Researcher: The target is the damage-inducible protein DinB from an Acidobacteriota bacterium, possibly just one domain, and the binder is a 63-residue miniprotein.

Target: MNNQAFFQQTITQEFDRFHNVLSALPPGKLAFRHEPKSRSAEELVGHLIGHIQDMTELIDAGVIHHRLQVPFDGLDDAVAKFDTSFRALESKLQKVSDEAWATPAEFLVGDRSIMRAPTQALMWMLFLDSVHHRGQLSTCIRPMGGKVPAIYGPSADTMMV

Starting binder: DEDEEEEELLEAFESFEETALALAGDENPDIADEMLDNFFNGIEFSGDLTKKEALRIFAEIFS

Co-folded model of the target and the binder:
């Protein structure tokens, strides 16, 4: 299995795990943060959706105009935005050529180019950072008064090692 | 705080490496190697940025 096919498989396998963590957040507690310098649950959710939209833009336009966070109106809206964006990304990934997967792309913040890297590098970095943020969100659920879902069943810890 | 920015960057790199190895290291070691090679050797930061600016912005994105 090659790098691109493995990414597609990984994305498909991980959807439910992201969805379940987002759905488990107490809706009235999204301002929670572990301490003043940590991102809040709301900021982590918006940042997570932003990474999915960055990956979609990379496919559609061959460039990323990075959004640090995507705004949303409460948890239900956030879950709907995540699910819609993730399914759209999954569908578009099936159409990406081998050439496009290897093609370098620019990563911009505002009008300023920050870095240039192969499409595959940007895809994996954005996705793996999304898994990291999912872990950060999971640590917020109990302090917010929620119940942590069985993200991986018995395998959740093996993904984080 | 300069030290805080560098710590965030180091945490992002360590988290990325650990997650890539956990995901692909045993069953797909060639894919894991390719991910890490692209991350450590494939990124070209803009020549218009100082090294400190590039690292701070990268840490904001991937921390």
């Amino acid at each position: 299995m090659n790098n691109q096919a493995f990414f597609q498989q990984t994305i498909t396998q991980e959807f439910d795990r992201f969805h379940n963590v987002l759905s488990a957040l107490p809706p009235g507690k999204l301002a929670f943060r572990h301490e003043p310098k940590s991102r809040s649950a709301e900021e982590l959710v918006g940042h997570l959706i932003g990474h999915i939209q960055d990956m979609t833009e990379l496919i559609d336009a061959g460039v990323i105009h990075h959004r640090l966070q995507v705004p949303f109106d409460g948890l239900d809206d956030a879950v709907a935005k995540f699910d819609t964006s993730f399914r759209a990304l999954e569908s578009k990934l099936q159409k990406v050529s081998d050439e496009a997967w290897a093609t370098p792309a620019e990563f911009l913040v505002g009008d300023r180019s920050i870095m240039r890297a192969p499409t595959q590098a940007l895809m994996w970095m954005l996705f793996l950072d999304s898994v990291h943020h999912r872990g950060q969100l999971s640590t917020c659920i109990r302090p917010m008064g929620g119940k942590v879902p069985a993200i991986y069943g018995p395998s959740a810890d093996t993904m984080m090692v | 705080d300069e030290d805080e920015e560098e710590e965030e960057l180091l945490e992002a790199f360590e988290s990325f490496e650990e997650t890539a190895l956990a995901l692909a290291g045993d069953e797909n070691p060639d894919i894991a190697d390719e991910m890490l090679d692209n991350f450590f050797n494939g990124i070209e930061f803009s020549g218009d940025l100082t090294k400190k600016e590039a690292l701070r912005i990268f840490a904001e994105i991937f921390s």

What is the site like?

Modeller: It spans helices bearing Phe6, Trp124, Met125 and Leu128, strands bearing Phe107, Arg112, Ile114 and Met115, and nearby loops. All structures and outcomes here are computed from modelled interfaces, not measured.

Researcher: Substitutions are always in the binder, and the residues they touch are the target's. Take phenylalanine 62 to lysine. This loop residue rests against Phe107, Met115, Met125, Leu126 and Asp129. Is predicted binding up, down or flat?

Modeller: Far down, with no reliable bound arrangement. Despite Asp129, the pocket is mostly nonpolar and probably resists burying a charge.

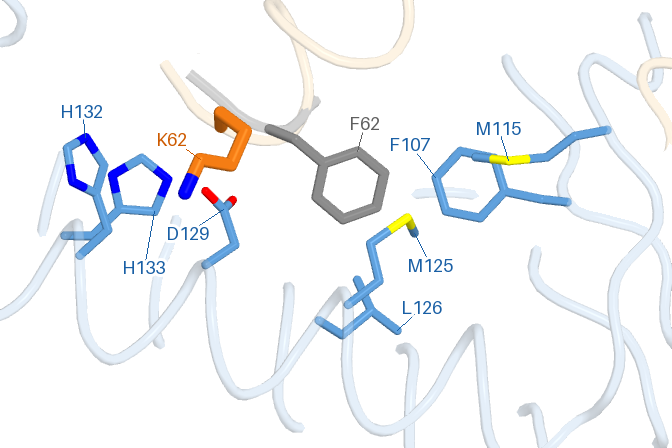
Phenylalanine 62 to lysine near Phe107, Met125 and Asp129, with the old side chain gray, the new orange and target residues blue. The close-ups each come from a single predicted structure, whose polar contacts are dashed; the discussion ignores those that don't recur across predictions.

Researcher: Glutamate 53, in helix 3, forms a salt bridge with Arg112. Is glutamate 53 to histidine a predicted gain or loss?

Modeller: Seemingly a loss, and the binder's placement becomes uncertain. Mostly neutral histidine presumably cannot replace the charge pairing.

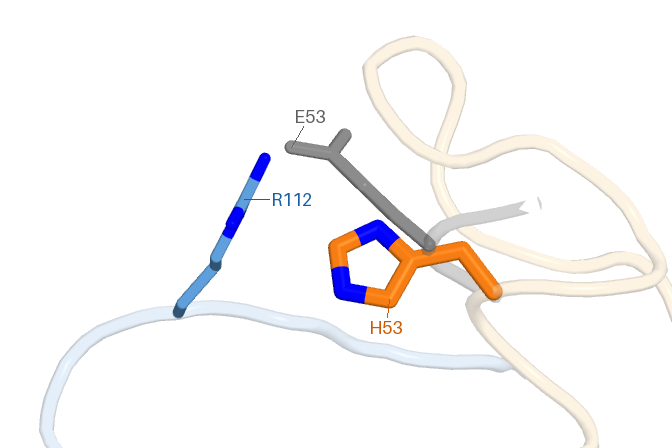
Glutamate 53 to histidine beside Arg112, overlaid on the earlier pose.

Researcher: Now isoleucine 43 to aspartate, glutamate 44 to aspartate and isoleucine 61 to asparagine. Ile43 touches Met115 and Met125, and Glu44 pairs backbones with Arg116. Ile61 meets His66 and Phe107, its backbone bonding to His47. Better or worse than the baseline?

Modeller: Far worse in the prediction, with no dependable pose. Making nonpolar contacts polar is a plausible cause, but the substitutions cannot be separated.

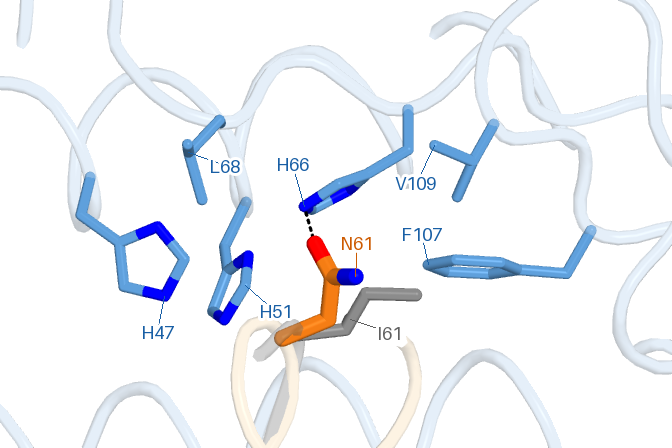
Isoleucine 61 to asparagine near His47, His66 and Phe107.

Researcher: Thr19 touches Leu128 and Val131, Ala20 grazes Leu128, and Phe62 fills its pocket. With threonine 19 to isoleucine, alanine 20 to glycine and phenylalanine 62 to glutamate, does predicted binding go down?

Modeller: Yes, sharply, and no convincing complex emerges. Glutamate could be repelled by Asp129, and glycine could loosen helix 1, though neither is isolated.

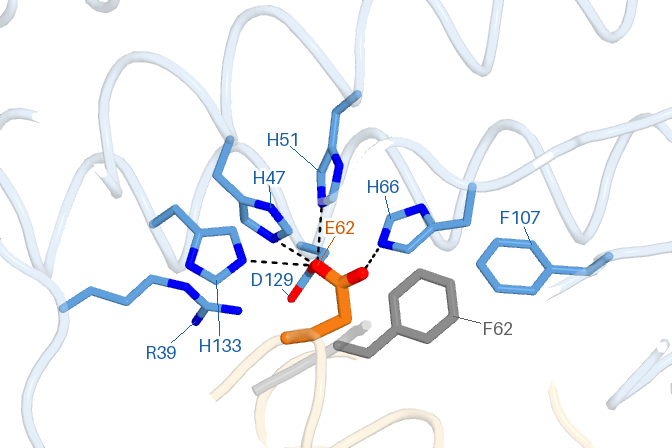
Phenylalanine 62 to glutamate near Phe107, Asp129 and His133.

Researcher: Asn28, in the loop after helix 1, touches Phe6. Does asparagine 28 to tyrosine make a stronger or weaker candidate?

Modeller: Stronger, by the prediction, so it becomes the baseline. Tyr28 contacts both Met1 and Phe6, its ring probably covering that nonpolar patch more fully. Binder Asn38 also gains a hydrogen bond to Gln120.

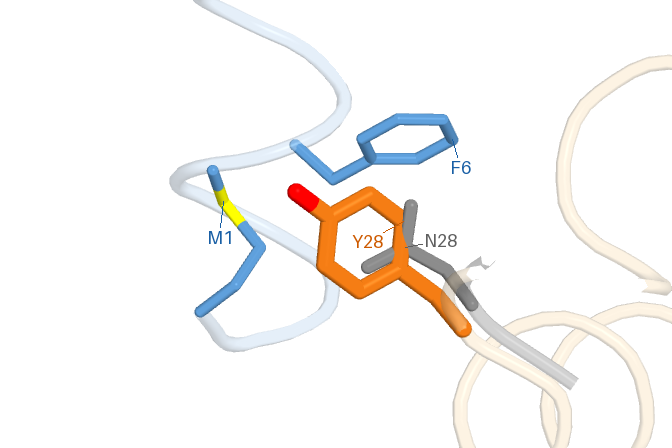
Asparagine 28 to tyrosine beside Met1 and Phe6.

Researcher: Next are glutamate 4 to alanine, leucine 49 to alanine and phenylalanine 62 to proline. Glu4 has no lasting contact, Leu49 touches Arg112 and Ile114, and Phe62 occupies its pocket. Up, down or flat?

Modeller: Predicted binding is far down, without a trustworthy pose. Both changes at the interface remove nonpolar bulk, and proline restricts the backbone, so several causes are possible.

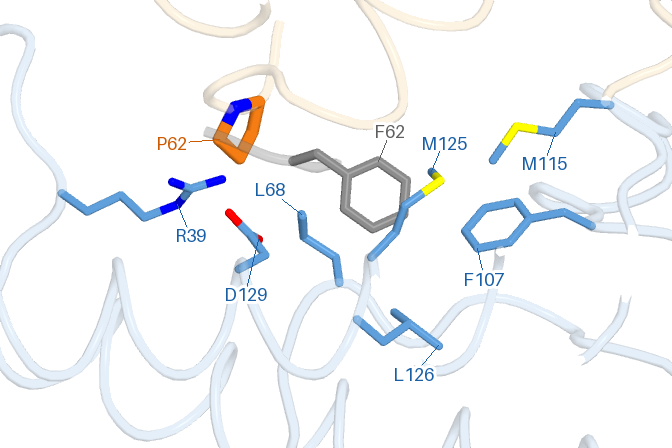
Phenylalanine 62 to proline near Phe107, Met115 and Met125, overlaid on the earlier pose.

Researcher: Phe39, in helix 2, lies against Trp124, Met125 and Leu128. Is phenylalanine 39 to isoleucine a gain or a loss?

Modeller: A predicted gain, and it carries forward. Ile39 keeps only Met125, but binder Ala20 now meets Leu128, Thr19 meets Val131, and Ser15 bonds to His132. The smaller side chain may let helix 1 settle differently, though some other contacts disappear.

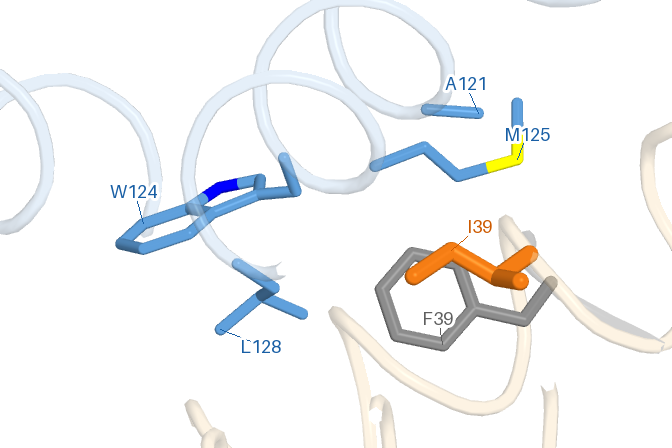
Phenylalanine 39 to isoleucine near Trp124, Met125 and Leu128.

Researcher: Ala20, in helix 1, now sits against Leu128. Does alanine 20 to leucine leave binding better or worse?

Modeller: Much worse, as modelled. Leu20 reaches Trp124 as well as Leu128, but binder Ser15 loses His132 and Asn38 loses Ala121. Leucine is probably too bulky for this gap.

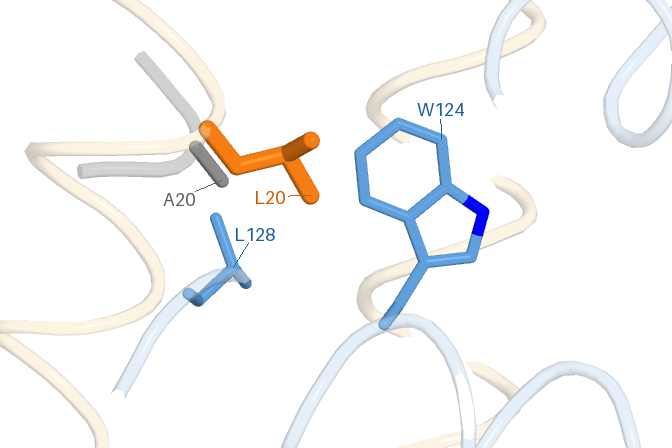
Alanine 20 to leucine beside Trp124 and Leu128.

Researcher: Ala20 touches Leu128; Ile31 touches Met1, Asn2 and Phe6; Phe58 touches Met115 and Met125. With alanine 20 to serine, isoleucine 31 to leucine and phenylalanine 58 to leucine, does binding drop?

Modeller: Yes, the predicted drop is large. Ser20 only brushes Leu128, Leu31 trades Met1 for Asn3, and Leu58 loses Met125. Thinner nonpolar packing could explain it, with no single substitution to blame.

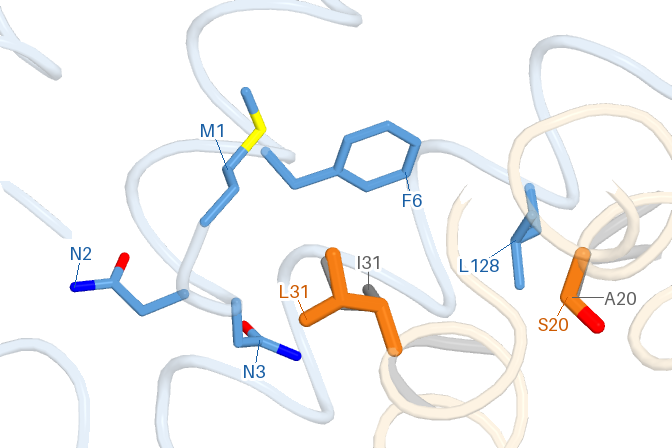
Isoleucine 31 to leucine and alanine 20 to serine, with Met1, Asn3, Phe6 and Leu128.

Researcher: Consider methionine 35 to leucine, phenylalanine 45 to aspartate and isoleucine 61 to methionine. Met35 contacts Phe6 and Trp124, Phe45 contacts Met115, and Ile61 contacts His47, His66 and Phe107. Stronger or weaker?

Modeller: Much weaker, the prediction suggests, with the pose unresolved. A charge against Met115 is chemically the harshest change, but the others may contribute.

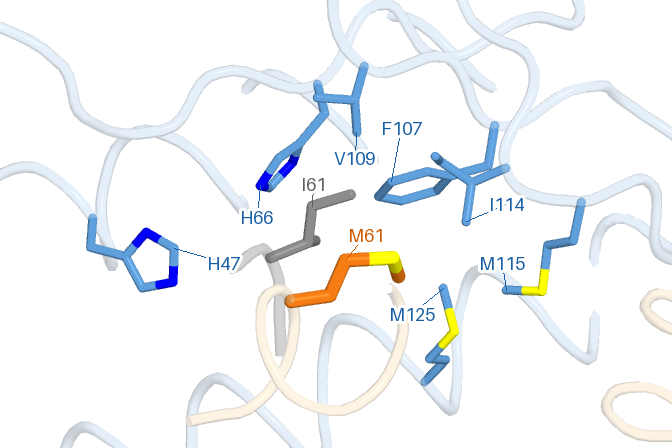
Isoleucine 61 to methionine near His47, His66 and Phe107.

Researcher: Now leucine 49 to methionine, lysine 51 to arginine and isoleucine 61 to valine. Leu49 touches Ile114, Lys51 has no persistent partner, and Ile61 still meets His47, His66 and Phe107. Up, down or flat?

Modeller: Up in the prediction, and all of them join the baseline. Met49 touches Arg112 and Ile114, Arg51 stays unengaged, and Val61 keeps the old contacts. Binder Ile57 gains Val109 and Ile39 gains Ala121. The fit along the strands may improve, but the credit belongs to the group.

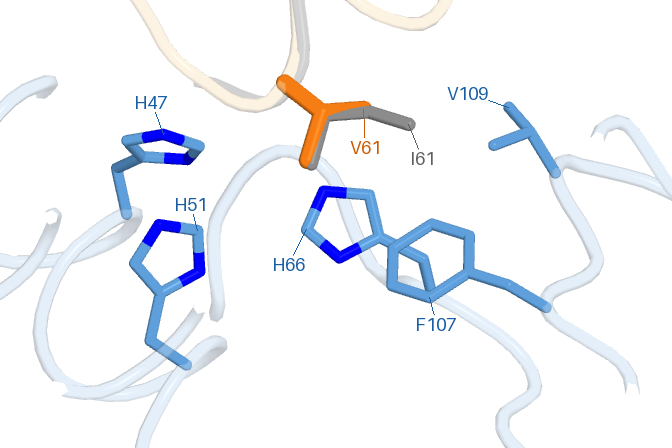
Isoleucine 61 to valine near His47, His66 and Phe107.

Researcher: Ala20 still rests on Leu128. On this baseline, is alanine 20 to leucine a gain or a loss?

Modeller: A large predicted loss. Leu20 again adds Trp124, while binder Ile31 loses Asn2, Glu34 loses Asn3 and Ile39 loses Ala121. Ser15 gains its bond to His132 this time, so crowding explains both results better than that bond does.

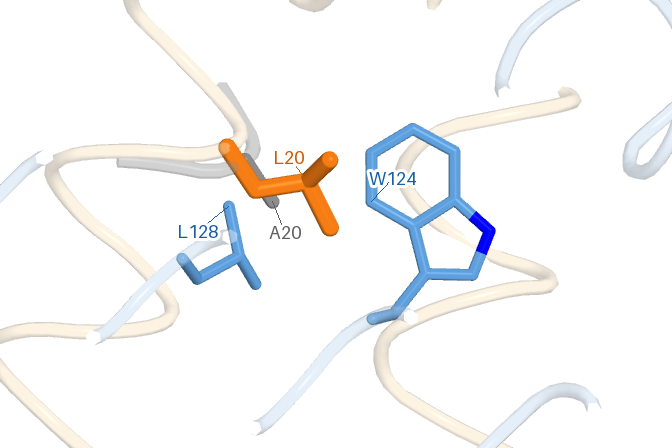
Alanine 20 to leucine with Trp124 and Leu128.

Researcher: Ile57, in helix 3, lies on Val109 and Ile114. Is isoleucine 57 to glutamate better or worse?

Modeller: Neither; predicted binding looks about equal, and the baseline stays. Glu57 keeps Ile114 but loses Val109. Its carbon stem may pack while its charge reaches water.

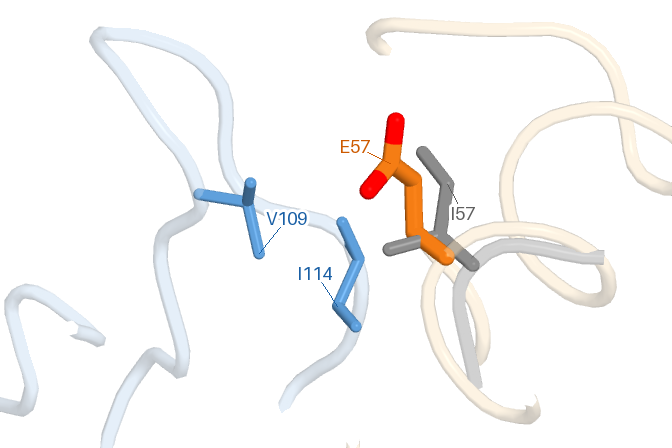
Isoleucine 57 to glutamate beside Val109 and Ile114.

Researcher: Ala24, in helix 1, touches Phe6. If I introduce alanine 24 to glutamate, does binding go down?

Modeller: Yes, steeply in the prediction, and no credible pose remains. A long, charged side chain probably fits poorly so close to that ring.

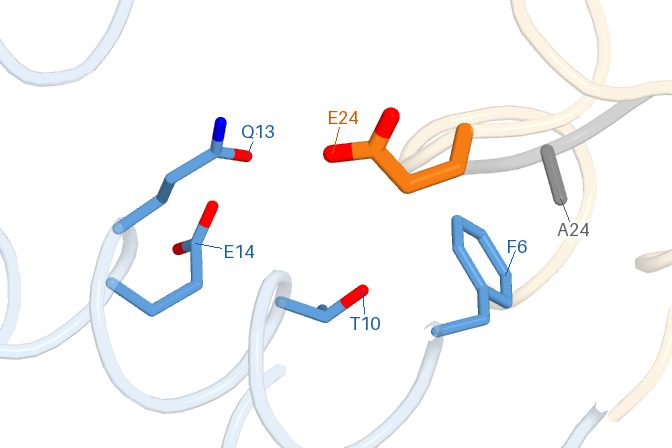
Alanine 24 to glutamate near Phe6, Thr10 and Glu14.

Researcher: Take serine 15 to aspartate, phenylalanine 16 to tyrosine and phenylalanine 62 to methionine. Ser15 skims His132, Phe16 contacts Met125 and Leu128, and Phe62 sits in its pocket. Stronger or weaker?

Modeller: Neither; they seem equivalent as modelled, so the baseline holds. Asp15 hydrogen-bonds to His132 and Tyr16 to Asp129. Met62 keeps Met125, Leu126 and Asp129, exchanging Phe107 and Met115 for His51. The pocket apparently accepts another large nonpolar residue, though gains and losses could be cancelling.

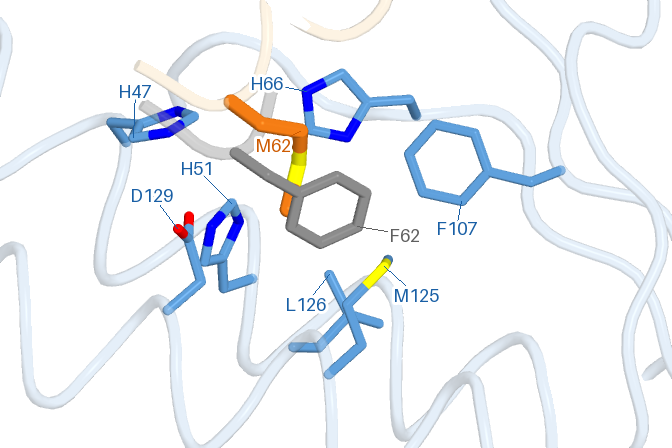
Phenylalanine 62 to methionine near His51, Phe107, Met125 and Asp129.

Researcher: Glu60, in helix 3, hydrogen-bonds through its backbone to Arg39. With glutamate 60 to arginine, is binding up, down or flat?

Modeller: Down, as computed. The backbone bond survives, so the contacts offer little explanation. Reversing the charge near the target's arginine may be unfavorable.

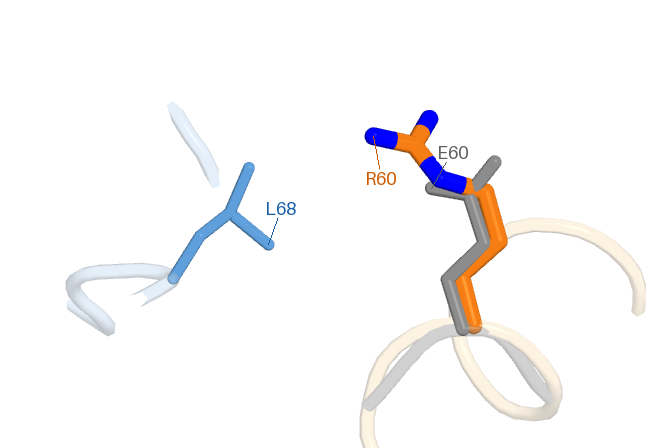
Glutamate 60 to arginine near Leu68.

Researcher: Met35, in helix 2, touches Phe6 and Trp124. Is methionine 35 to isoleucine a gain or a loss?

Modeller: A wash in the prediction, so methionine stays. Ile35 loses Phe6 but keeps Trp124, which may be enough here.

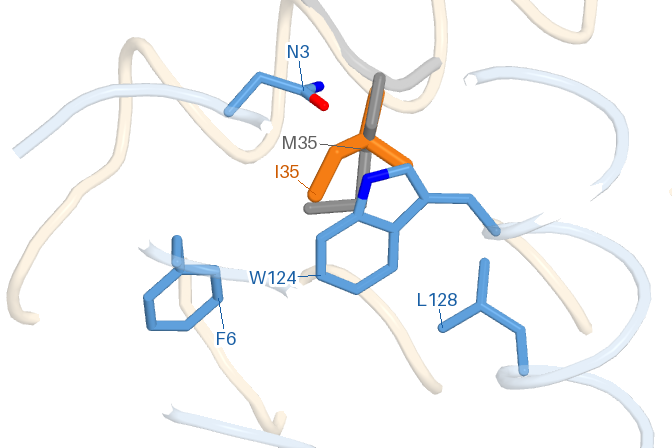
Methionine 35 to isoleucine near Phe6 and Trp124.

Researcher: The loop residue Phe45 rests on Met115. Does phenylalanine 45 to leucine leave binding better or worse?

Modeller: Worse, in the model. Leu45 only grazes Ile114 and Met115, suggesting that the ring's reach matters.

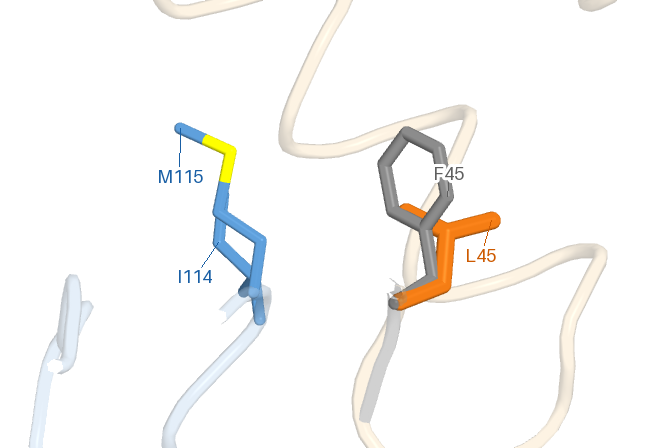
Phenylalanine 45 to leucine beside Ile114 and Met115.

Researcher: Which design is best overall?

Modeller: The one carrying Tyr28, Ile39, Met49, Arg51 and Val61. It has a confidently modelled interface and is predicted to bind far better than the start.

Final binder: DEDEEEEELLEAFESFEETALALAGDEYPDIADEMLDNIFNGIEFSGDMTRKEALRIFAEVFS

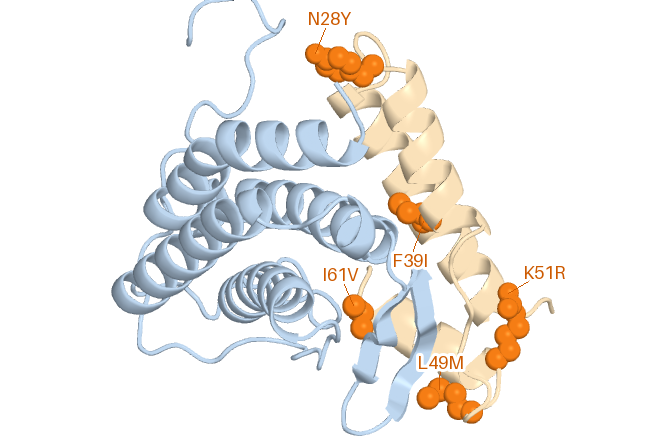
The final complex, with the target pale blue, the binder pale orange and side chains that differ from the start as orange spheres.

Researcher: What does this target want from a binder?

Modeller: The predictions favor nonpolar coverage around its Met115, Met125 and Leu128. The design supplies binder Phe16, Ile43, Phe45 and Phe58, plus a large nonpolar residue at 62. Tyrosine suits position 28, by the target's Met1 and Phe6, and isoleucine beats phenylalanine at 39. Met49 and Val61 are favored only as part of a group.

On the polar side, the predictions favor Glu53 against the target's Arg112, and glutamate over arginine at 60. Binder residues 44 and 46 also pair backbones with the target's strand. Position 35 tolerates isoleucine, and 57 glutamate. The predictions argue against lysine at 62, a smaller side chain at 45, and replacing the snug alanines at 20 and 24 with bulky or charged residues.